A histidine on one helix of an N-acetyltransferase domain-containing protein from Aeromonas marks our site, a largely helical surface where leucines and alanines lie among glutamates. The binder is a nanobody, numbered sequentially along its chain rather than by an antibody scheme. Every structure and every effect on binding here is inferred by computation, and none is measured.

Here is the target: MQIRPFTPADTEAVLAIWLEASLQAHHFIEPAYWHANLAPMREIYLPAADSQVICRNEQVLGFYSLHEGALAALFVAPAQQGKGLGKALLEHAKGQLPTLRLQVYQQNRTACDFYRAQGFQVAADAVDPHTGCAEWVMVWPAQA

And here is the starting nanobody: EVQLVESGGGLVQAGGSLRLSCVASGITISRRIMAWYRQPPGNERDWVATITPRGTYYADSVKGRFTVSRDNAKNTLYLQMNSLEPEDTATYYCWDLRTNIWGQGTLVTVSS

In silico complex, binder last:
């Protein structure tokens, strides 16, 4: 397993992971929303972010993206979930910034539990203006 | 060279059924994320259905009427369309996420 910088050659692999993981985790959102965001992901968000991929033998298995001090994305291929890859990516991201901020849908209980276990705490609630779904704003490190 | 070639379009009466095929060459379609889109006359291309290694997903307008599937041995993606409505009239396109390549499209016309 190796974590390395994202390059443009990784784009389609990252999009495949992002789309399938989003469809699986966010069944409370219309699938059409995720499909509509493929072009923005390809053309705007990935080029503007500072992203890292986790690989096995050139195969991309997951990624994270940082943008303006926030953890904008953290995804692991569905077939590779539950194997510590998400934790490895998040630990790498923690090494990049003294604090991290993210937003996670409240209905995505698995992701909320994961971030809480990784030292994030809820700092505020919010609503995603694009989907209308409730979110938590979470920050790391937690105050304790 | 990667190519996607759709076929099976035509004229069909409302309430009828039609199966579209998309034969792929230059790629092996097994375990890929692939989709069907459609472009109604004078309108933008709309997403219809997607197949992934783990499941199938449908736009609300076609859910329960359309089924996406693939035959890995024939390297072919299918769209089975049942209970067709005039609003389903469009050019239907096959798409592969990995390559971002589209087929040429096949026209489906649903008459009332």
């Amino acid at each position: 397993m190796q974590i390395r910088p994202f390059t443009p050659a990784d784009t389609e692999a990252v999009l495949a992971i992002w789309l399938e993981a989003s469809l699986q985790a966010h069944h409370f959102i219309e699938p059409a929303y995720w499909h509509a965001n493929l072009a923005p992901m390809r053309e705007i968000y990935l080029p503007a972010a500072d992203s890292q991929v986790i690989c096995r033998n050139e195969q991309v298995l997951g990624f994270y993206s940082l943008h303006e001090g926030a953890l904008a994305a953290l995804f692991v291929a569905p077939a590779q979930q539950g194997k510590g890859l998400g934790k490895a990516l998040l630990e790498h991201a923690k090494g990049q910034l003294p604090t991290l901020r993210l937003q996670v849908y409240q209905q995505n209980r698995t992701a909320c539990d994961f971030y809480r276990a990784q030292g994030f705490q809820v700092a505020a609630d919010a609503v995603d203006p694009h989907t209308g779904c409730a979110e938590w704003v979470m920050v790391w490190p937690a105050q304790a | 060279e990667v190519q996607l070639v759709e076929s099976g379009g035509g004229l069909v009466q409302a309430g009828g059924s039609l199966r579209l095929s998309c034969v792929a060459s230059g790629i092996t379609i097994s375990r890929r994320i692939m989709a069907w889109y459609r472009q109604p006359p004078g309108n933008e291309r709309d997403w219809v259905a997607t197949i992934t290694p783990r499941g199938t997903y449908y736009a609300d307008s076609v859910k329960g009427r359309f089924t996406v599937s693939r035959d890995n041995a024939k390297n072919t993606l299918y769209l089975q369309m049942n209970s067709l409505e005039p609003e389903d009239t469009a050019t239907y396109y096959c798409w592969d996420l990995r390559t971002n390549i589209w087929g040429q499209g096949t026209l489906v016309t649903v008459s009332s």

That histidine is the target's H35, and it hydrogen-bonds with the nanobody's framework W47 and with T50 in CDR2. Also in CDR2, T52 and R54 meet target E20, while Y57 lies against target L23. From CDR1, I33 covers target A16. CDR3 sets W95 against target L38, L97 against target L15 and A16, and N100 against target R42. This design is our first lead, and each mutant is built on the current lead and compared with it.

We begin with Y57H in CDR2 and L97F in CDR3, a pair strongly disfavored by the calculation. In the lead, the tyrosine rests on target L23 and the leucine on target L15 and A16, whereas the mutant cannot be placed reliably. A more polar ring at 57 or a bulkier side chain at 97 might fit these nonpolar patches poorly, but we cannot separate the two.

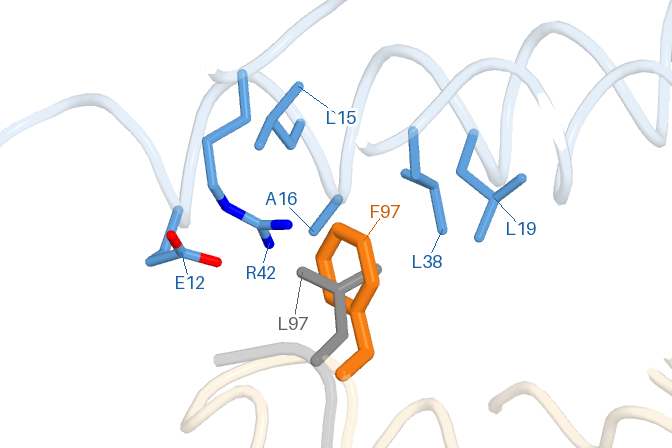
L97F is shown near target L15, A16 and L19, with the old side chain gray, the new one orange and the target's residues blue. Each close-up shows one of several predicted models, with close polar atoms joined by dashes; a bond that most other predictions lack is treated as absent in the text.

Combining R54E with L97A is predicted to diminish binding greatly. R54 has a backbone hydrogen bond with target E20 and reaches target P78 and A79, but the mutant finds no dependable position. A glutamate could repel E20, and an alanine would cover less of target L15 and A16 than leucine does. We keep the starting design.

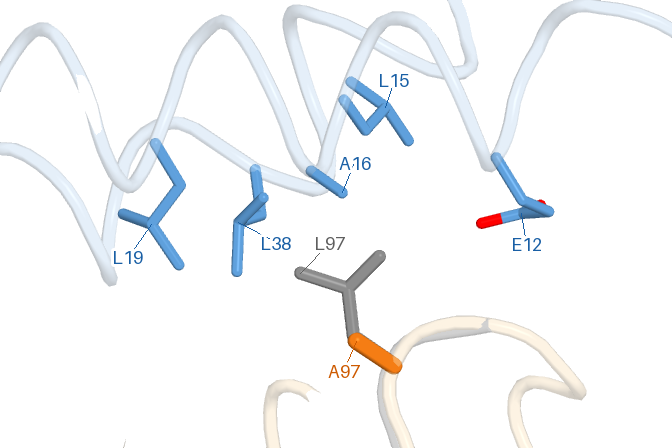
L97A is laid onto the earlier design's pose, beside target L15, A16 and L19.

With R31G, in CDR1, the modelled interface improves. Neither arginine nor glycine keeps a lasting contact with the target, so the contacts do not explain the gain. Removing a charge or freeing the loop's backbone might help indirectly. This mutant becomes the current lead.

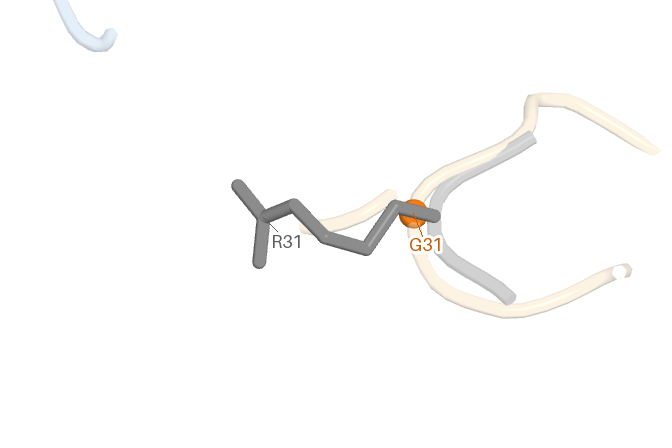
R31G is shown with no target residue close enough to be drawn.

The mutant carrying P53F and Y57F, both in CDR2, is predicted to bind far worse. In the lead, P53 grazes target E20 and Y57 lies across target L23 and P31. No trustworthy pose emerges after the change. Trading proline for a large ring may disturb the loop's shape, or the tyrosine's hydroxyl may matter, and neither substitution is kept.

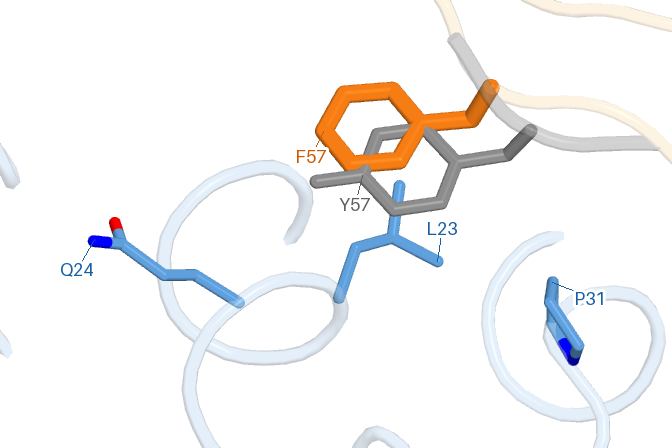
Y57F is shown with target L23, Q24 and P31.

Put R54W together with Y57H, and the modelled interface deteriorates. The tryptophan keeps none of arginine's contacts with target E20, P78 and A79, and residue 57 leaves target L23 and P31 for H35. The whole nanobody shifts: its I33 gains a backbone hydrogen bond with target E12, and its Y37 bonds to the backbone of target A36 and A39. Meanwhile, binder W47 and T50 lose their hydrogen bonds to target H35. The new bonds apparently do not repay the losses, and the lead stands.

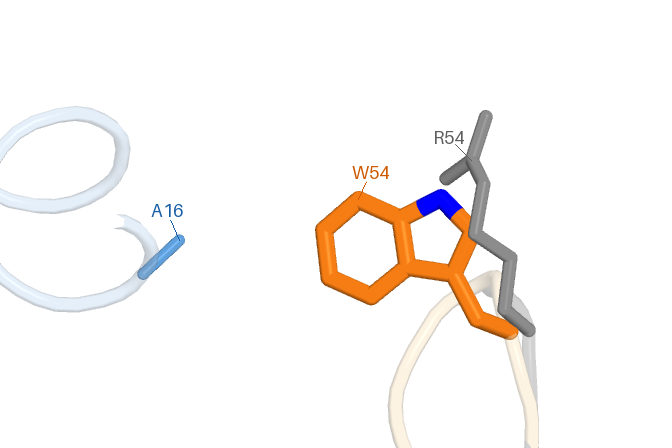
R54W appears near target A16, with the old binder laid onto the new pose.

Next come I33V in CDR1 and Y57M in CDR2, which the calculation heavily disfavors. The lead has I33 on target A16 and Y57 on target L23 and P31, but the mutant's placement is too uncertain to read. Both new side chains are hydrophobic, which suggests that reach or shape matters too: valine is shorter than isoleucine, and methionine has no flat ring.

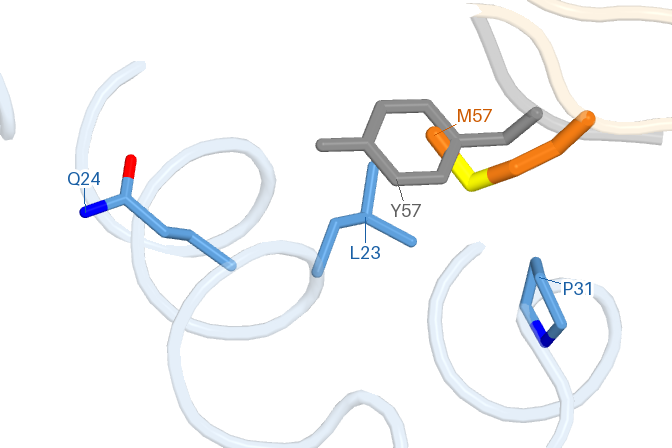
Y57M is shown beside target L23, Q24 and P31.

R32H in CDR1, along with R98Q in CDR3, is predicted to boost binding. Position 32 has no persistent target contact before or after. At 98, arginine skims target E12, and glutamine skims both E12 and A16. Elsewhere, binder R54 loses its backbone hydrogen bond with target E20, though it has a salt bridge to that residue. These small differences do not account for the gain or tell us which substitution supplies it. Both join R31G in the current lead.

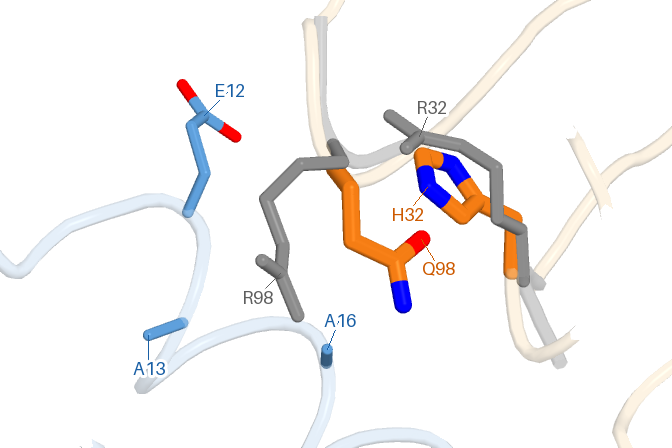
R98Q and R32H are shown with target E12, A13 and A16.

When T50R and R54D enter CDR2, the modelled interface deteriorates sharply. In the lead, T50 hydrogen-bonds to target H35 and R54 pairs with the charge of target E20. The mutant has no reliable bound arrangement. A long arginine may crowd the histidine, and an aspartate may turn attraction to E20 into repulsion, so either could be responsible.

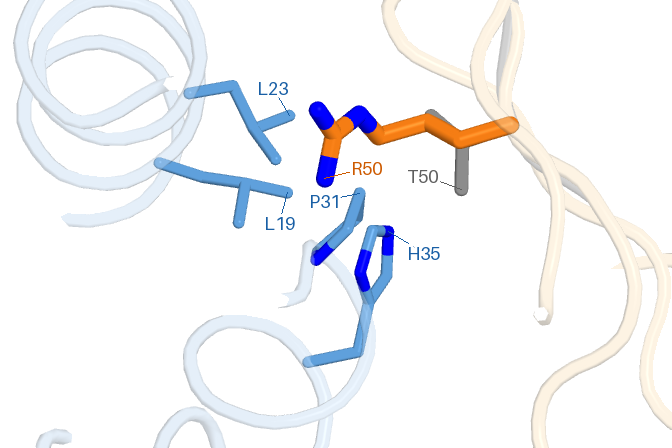
T50R is laid onto the earlier design's pose, among target L19, L23, P31 and H35.

P53L, on its own in CDR2, is predicted to bind worse. Proline and leucine each make only glancing contact with target E20, so the contacts offer no explanation. Because proline restricts the backbone, a reasonable inference is that it helps hold this loop in a useful shape. The proline stays.

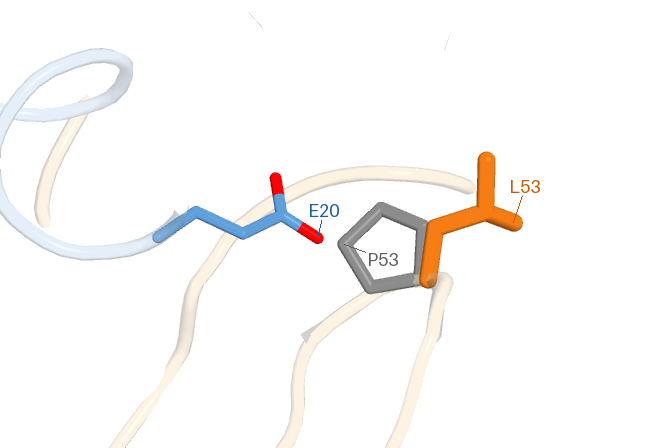
P53L is shown next to target E20.

The calculation rates T50N with Y57T as strongly disfavored. These substitutions alter both the threonine bonded to target H35 and the ring lying over target L23 and P31, and no convincing complex results. Asparagine can form hydrogen bonds, but perhaps not with the geometry needed here, while threonine at 57 may be too short to stand in for tyrosine.

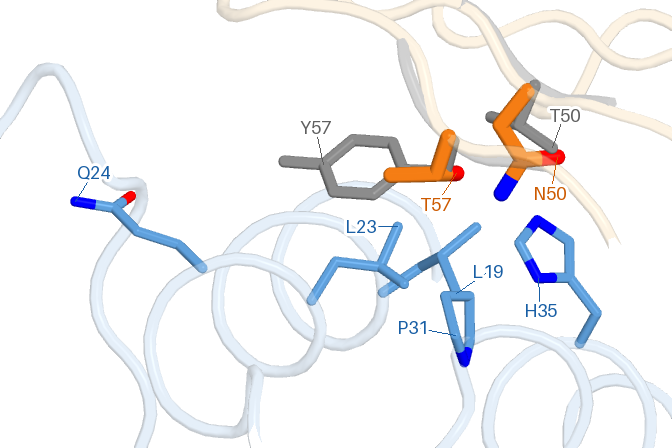
T50N and Y57T are laid onto the earlier design's pose, near target L23, P31 and H35.

Now take M34L in CDR1 with R54S in CDR2: this mutant is predicted to bind better. Residue 34 has no sustained target contact in either form. At 54, the salt bridge with target E20 and the contact with target P78 give way to hydrogen bonding with E20 through both backbone and side chain. Binder I33 and P53 also settle against E20, and binder Q98 against target A16. A small hydroxyl side chain may let the loop sit closer to the glutamate, although M34L could contribute from within the nanobody. Both are carried into the current lead.

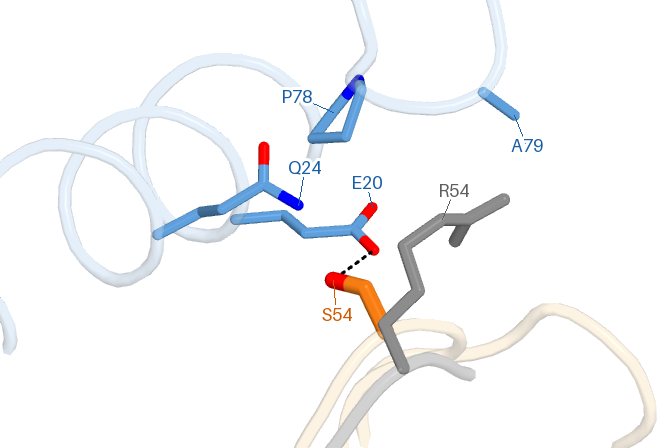
R54S is shown with target E20, Q24, P78 and A79.

W95L and L97W swap two side chains within CDR3, and are predicted to diminish binding severely. The lead places W95 on target L38 and L97 among target L15, A16 and L19. After the swap, the nanobody has no well-defined position. Its composition is unchanged, so the likely lesson is that the location of hydrophobic bulk matters.

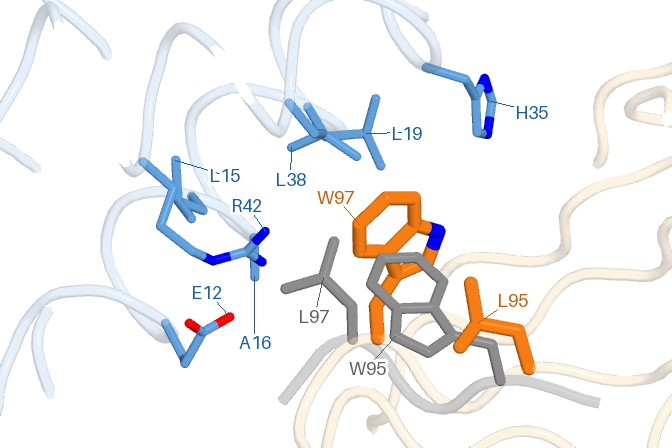
L97W and W95L are shown with target residues including L15, A16, L19 and L38.

The single substitution T52K, in CDR2, is heavily disfavored by the calculation. Threonine sits against target E20, and you might expect lysine to form a salt bridge there. Instead it only brushes target L19, and the pose moves. Binder W47 loses target P31 and its hydrogen bond to H35, while new contacts appear, including binder I33 with target E12 and binder Y57 with target H35. Lysine is probably too long for this spot, however suitable its charge.

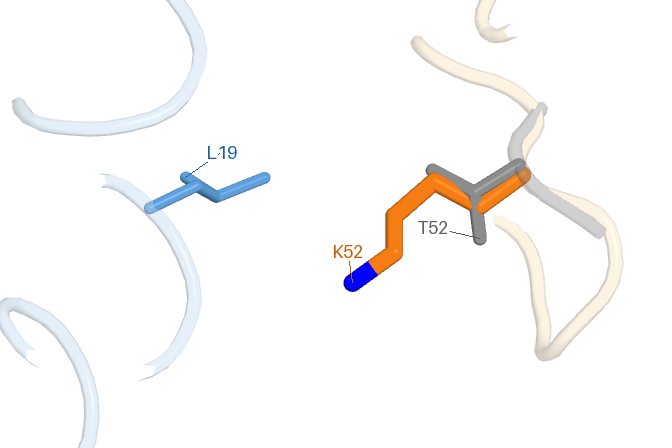
T52K appears near target L19, with the old binder laid onto the new pose.

With N100F, in CDR3, the modelled interface deteriorates. In the current lead, asparagine lightly touches target E12 and R42. Phenylalanine presses against both and reaches target L15, but binder Q98 loses its hold on target A16. The ring may displace the loop, or cover charged groups without offering them a polar partner. We keep the asparagine.

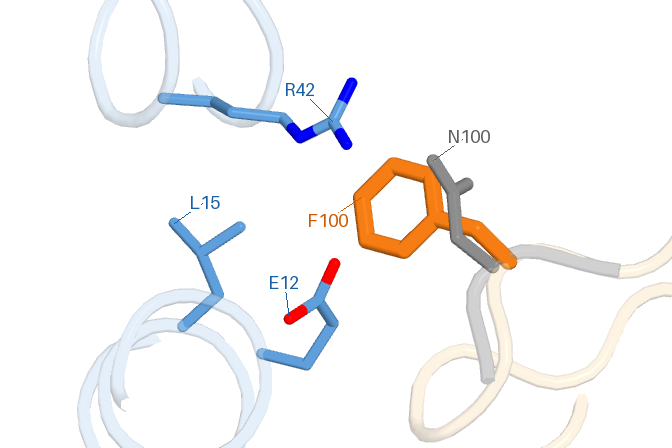
N100F is shown with target E12, L15 and R42.

A mutant combining Y57L and N100W is predicted to bind much worse. Leucine retains the tyrosine's partners, target L23 and P31, and tryptophan spreads over target L15, L38, A39 and R42. Binder L97 even gains target L38. Yet binder P53 eases off target E20, S54 loses its backbone hydrogen bond there, and Q98 slips from target A16. As with phenylalanine, bulk at 100 may add contact at the expense of the fit elsewhere, though Y57L may share the blame.

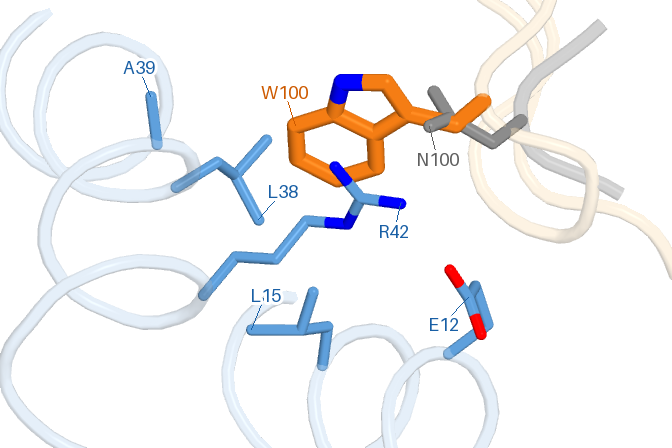
N100W is shown among target E12, L15, L38, A39 and R42.

Y58W, in CDR2, leaves predicted binding about the same. Either ring makes only marginal contact with target P31, which suggests a position at the rim with little to gain from a larger aromatic group. The current lead keeps its tyrosine.

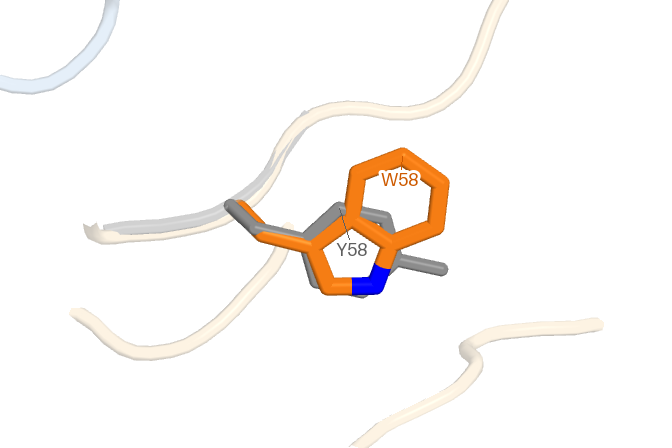
Y58W is shown with no target residue near enough to be drawn.

Together, T52S and Y57E in CDR2 are predicted to diminish binding greatly. The lead has T52 against target E20 and Y57 over target L23 and P31, while the mutant yields no credible pose. Serine gives up a methyl group, and glutamate brings a charge to a nonpolar patch. Either could be costly, and neither is adopted.

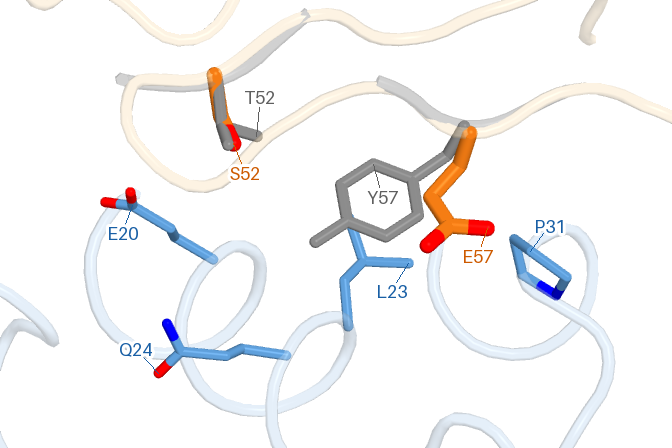
Y57E and T52S are laid onto the earlier design's pose, beside target E20, L23, Q24 and P31.

The best design overall carries R31G, R32H, M34L, R54S and R98Q, and is predicted to bind far better than the start, with a confidently modelled interface.

Its sequence is: EVQLVESGGGLVQAGGSLRLSCVASGITISGHILAWYRQPPGNERDWVATITPSGTYYADSVKGRFTVSRDNAKNTLYLQMNSLEPEDTATYYCWDLQTNIWGQGTLVTVSS

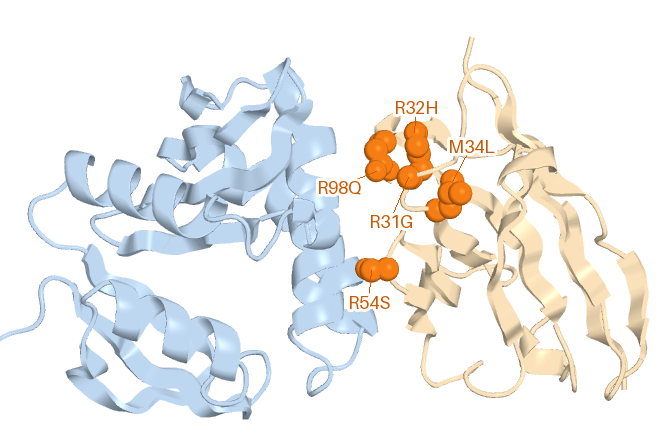
The whole final complex is shown with the target pale blue, the binder pale orange and the side chains that differ from the start as orange spheres.

So what does this target want? Around its H35, the predictions favor hydrogen bonds and close contact from the binder's W47 and T50. Around its E20, they favor a compact CDR2, with threonine at 52, proline at 53 and a small hydrogen-bonding serine at 54. Its nonpolar patches are best served by hydrophobic side chains of matching shape: I33 on target A16, Y57 across target L23 and P31, W95 on target L38, and L97 among target L15, A16 and L19. Bear in mind that binder W47 is never varied, and that positions 33, 50, 54, 57, 95 and 97 change only alongside another substitution, so their individual preferences remain inferences.

At the margins, the predictions favor glycine at binder position 31 and, as a pair, histidine at 32 and glutamine at 98, all in place of arginines, for reasons the contacts leave open. They argue against lysine at 52, leucine at 53 and large aromatic rings at 100, and more tentatively against an acid at 54 or any replacement of Y57 or L97. Above all, they favor preserving the fit around target H35, E20 and A16 over adding contacts that disturb it.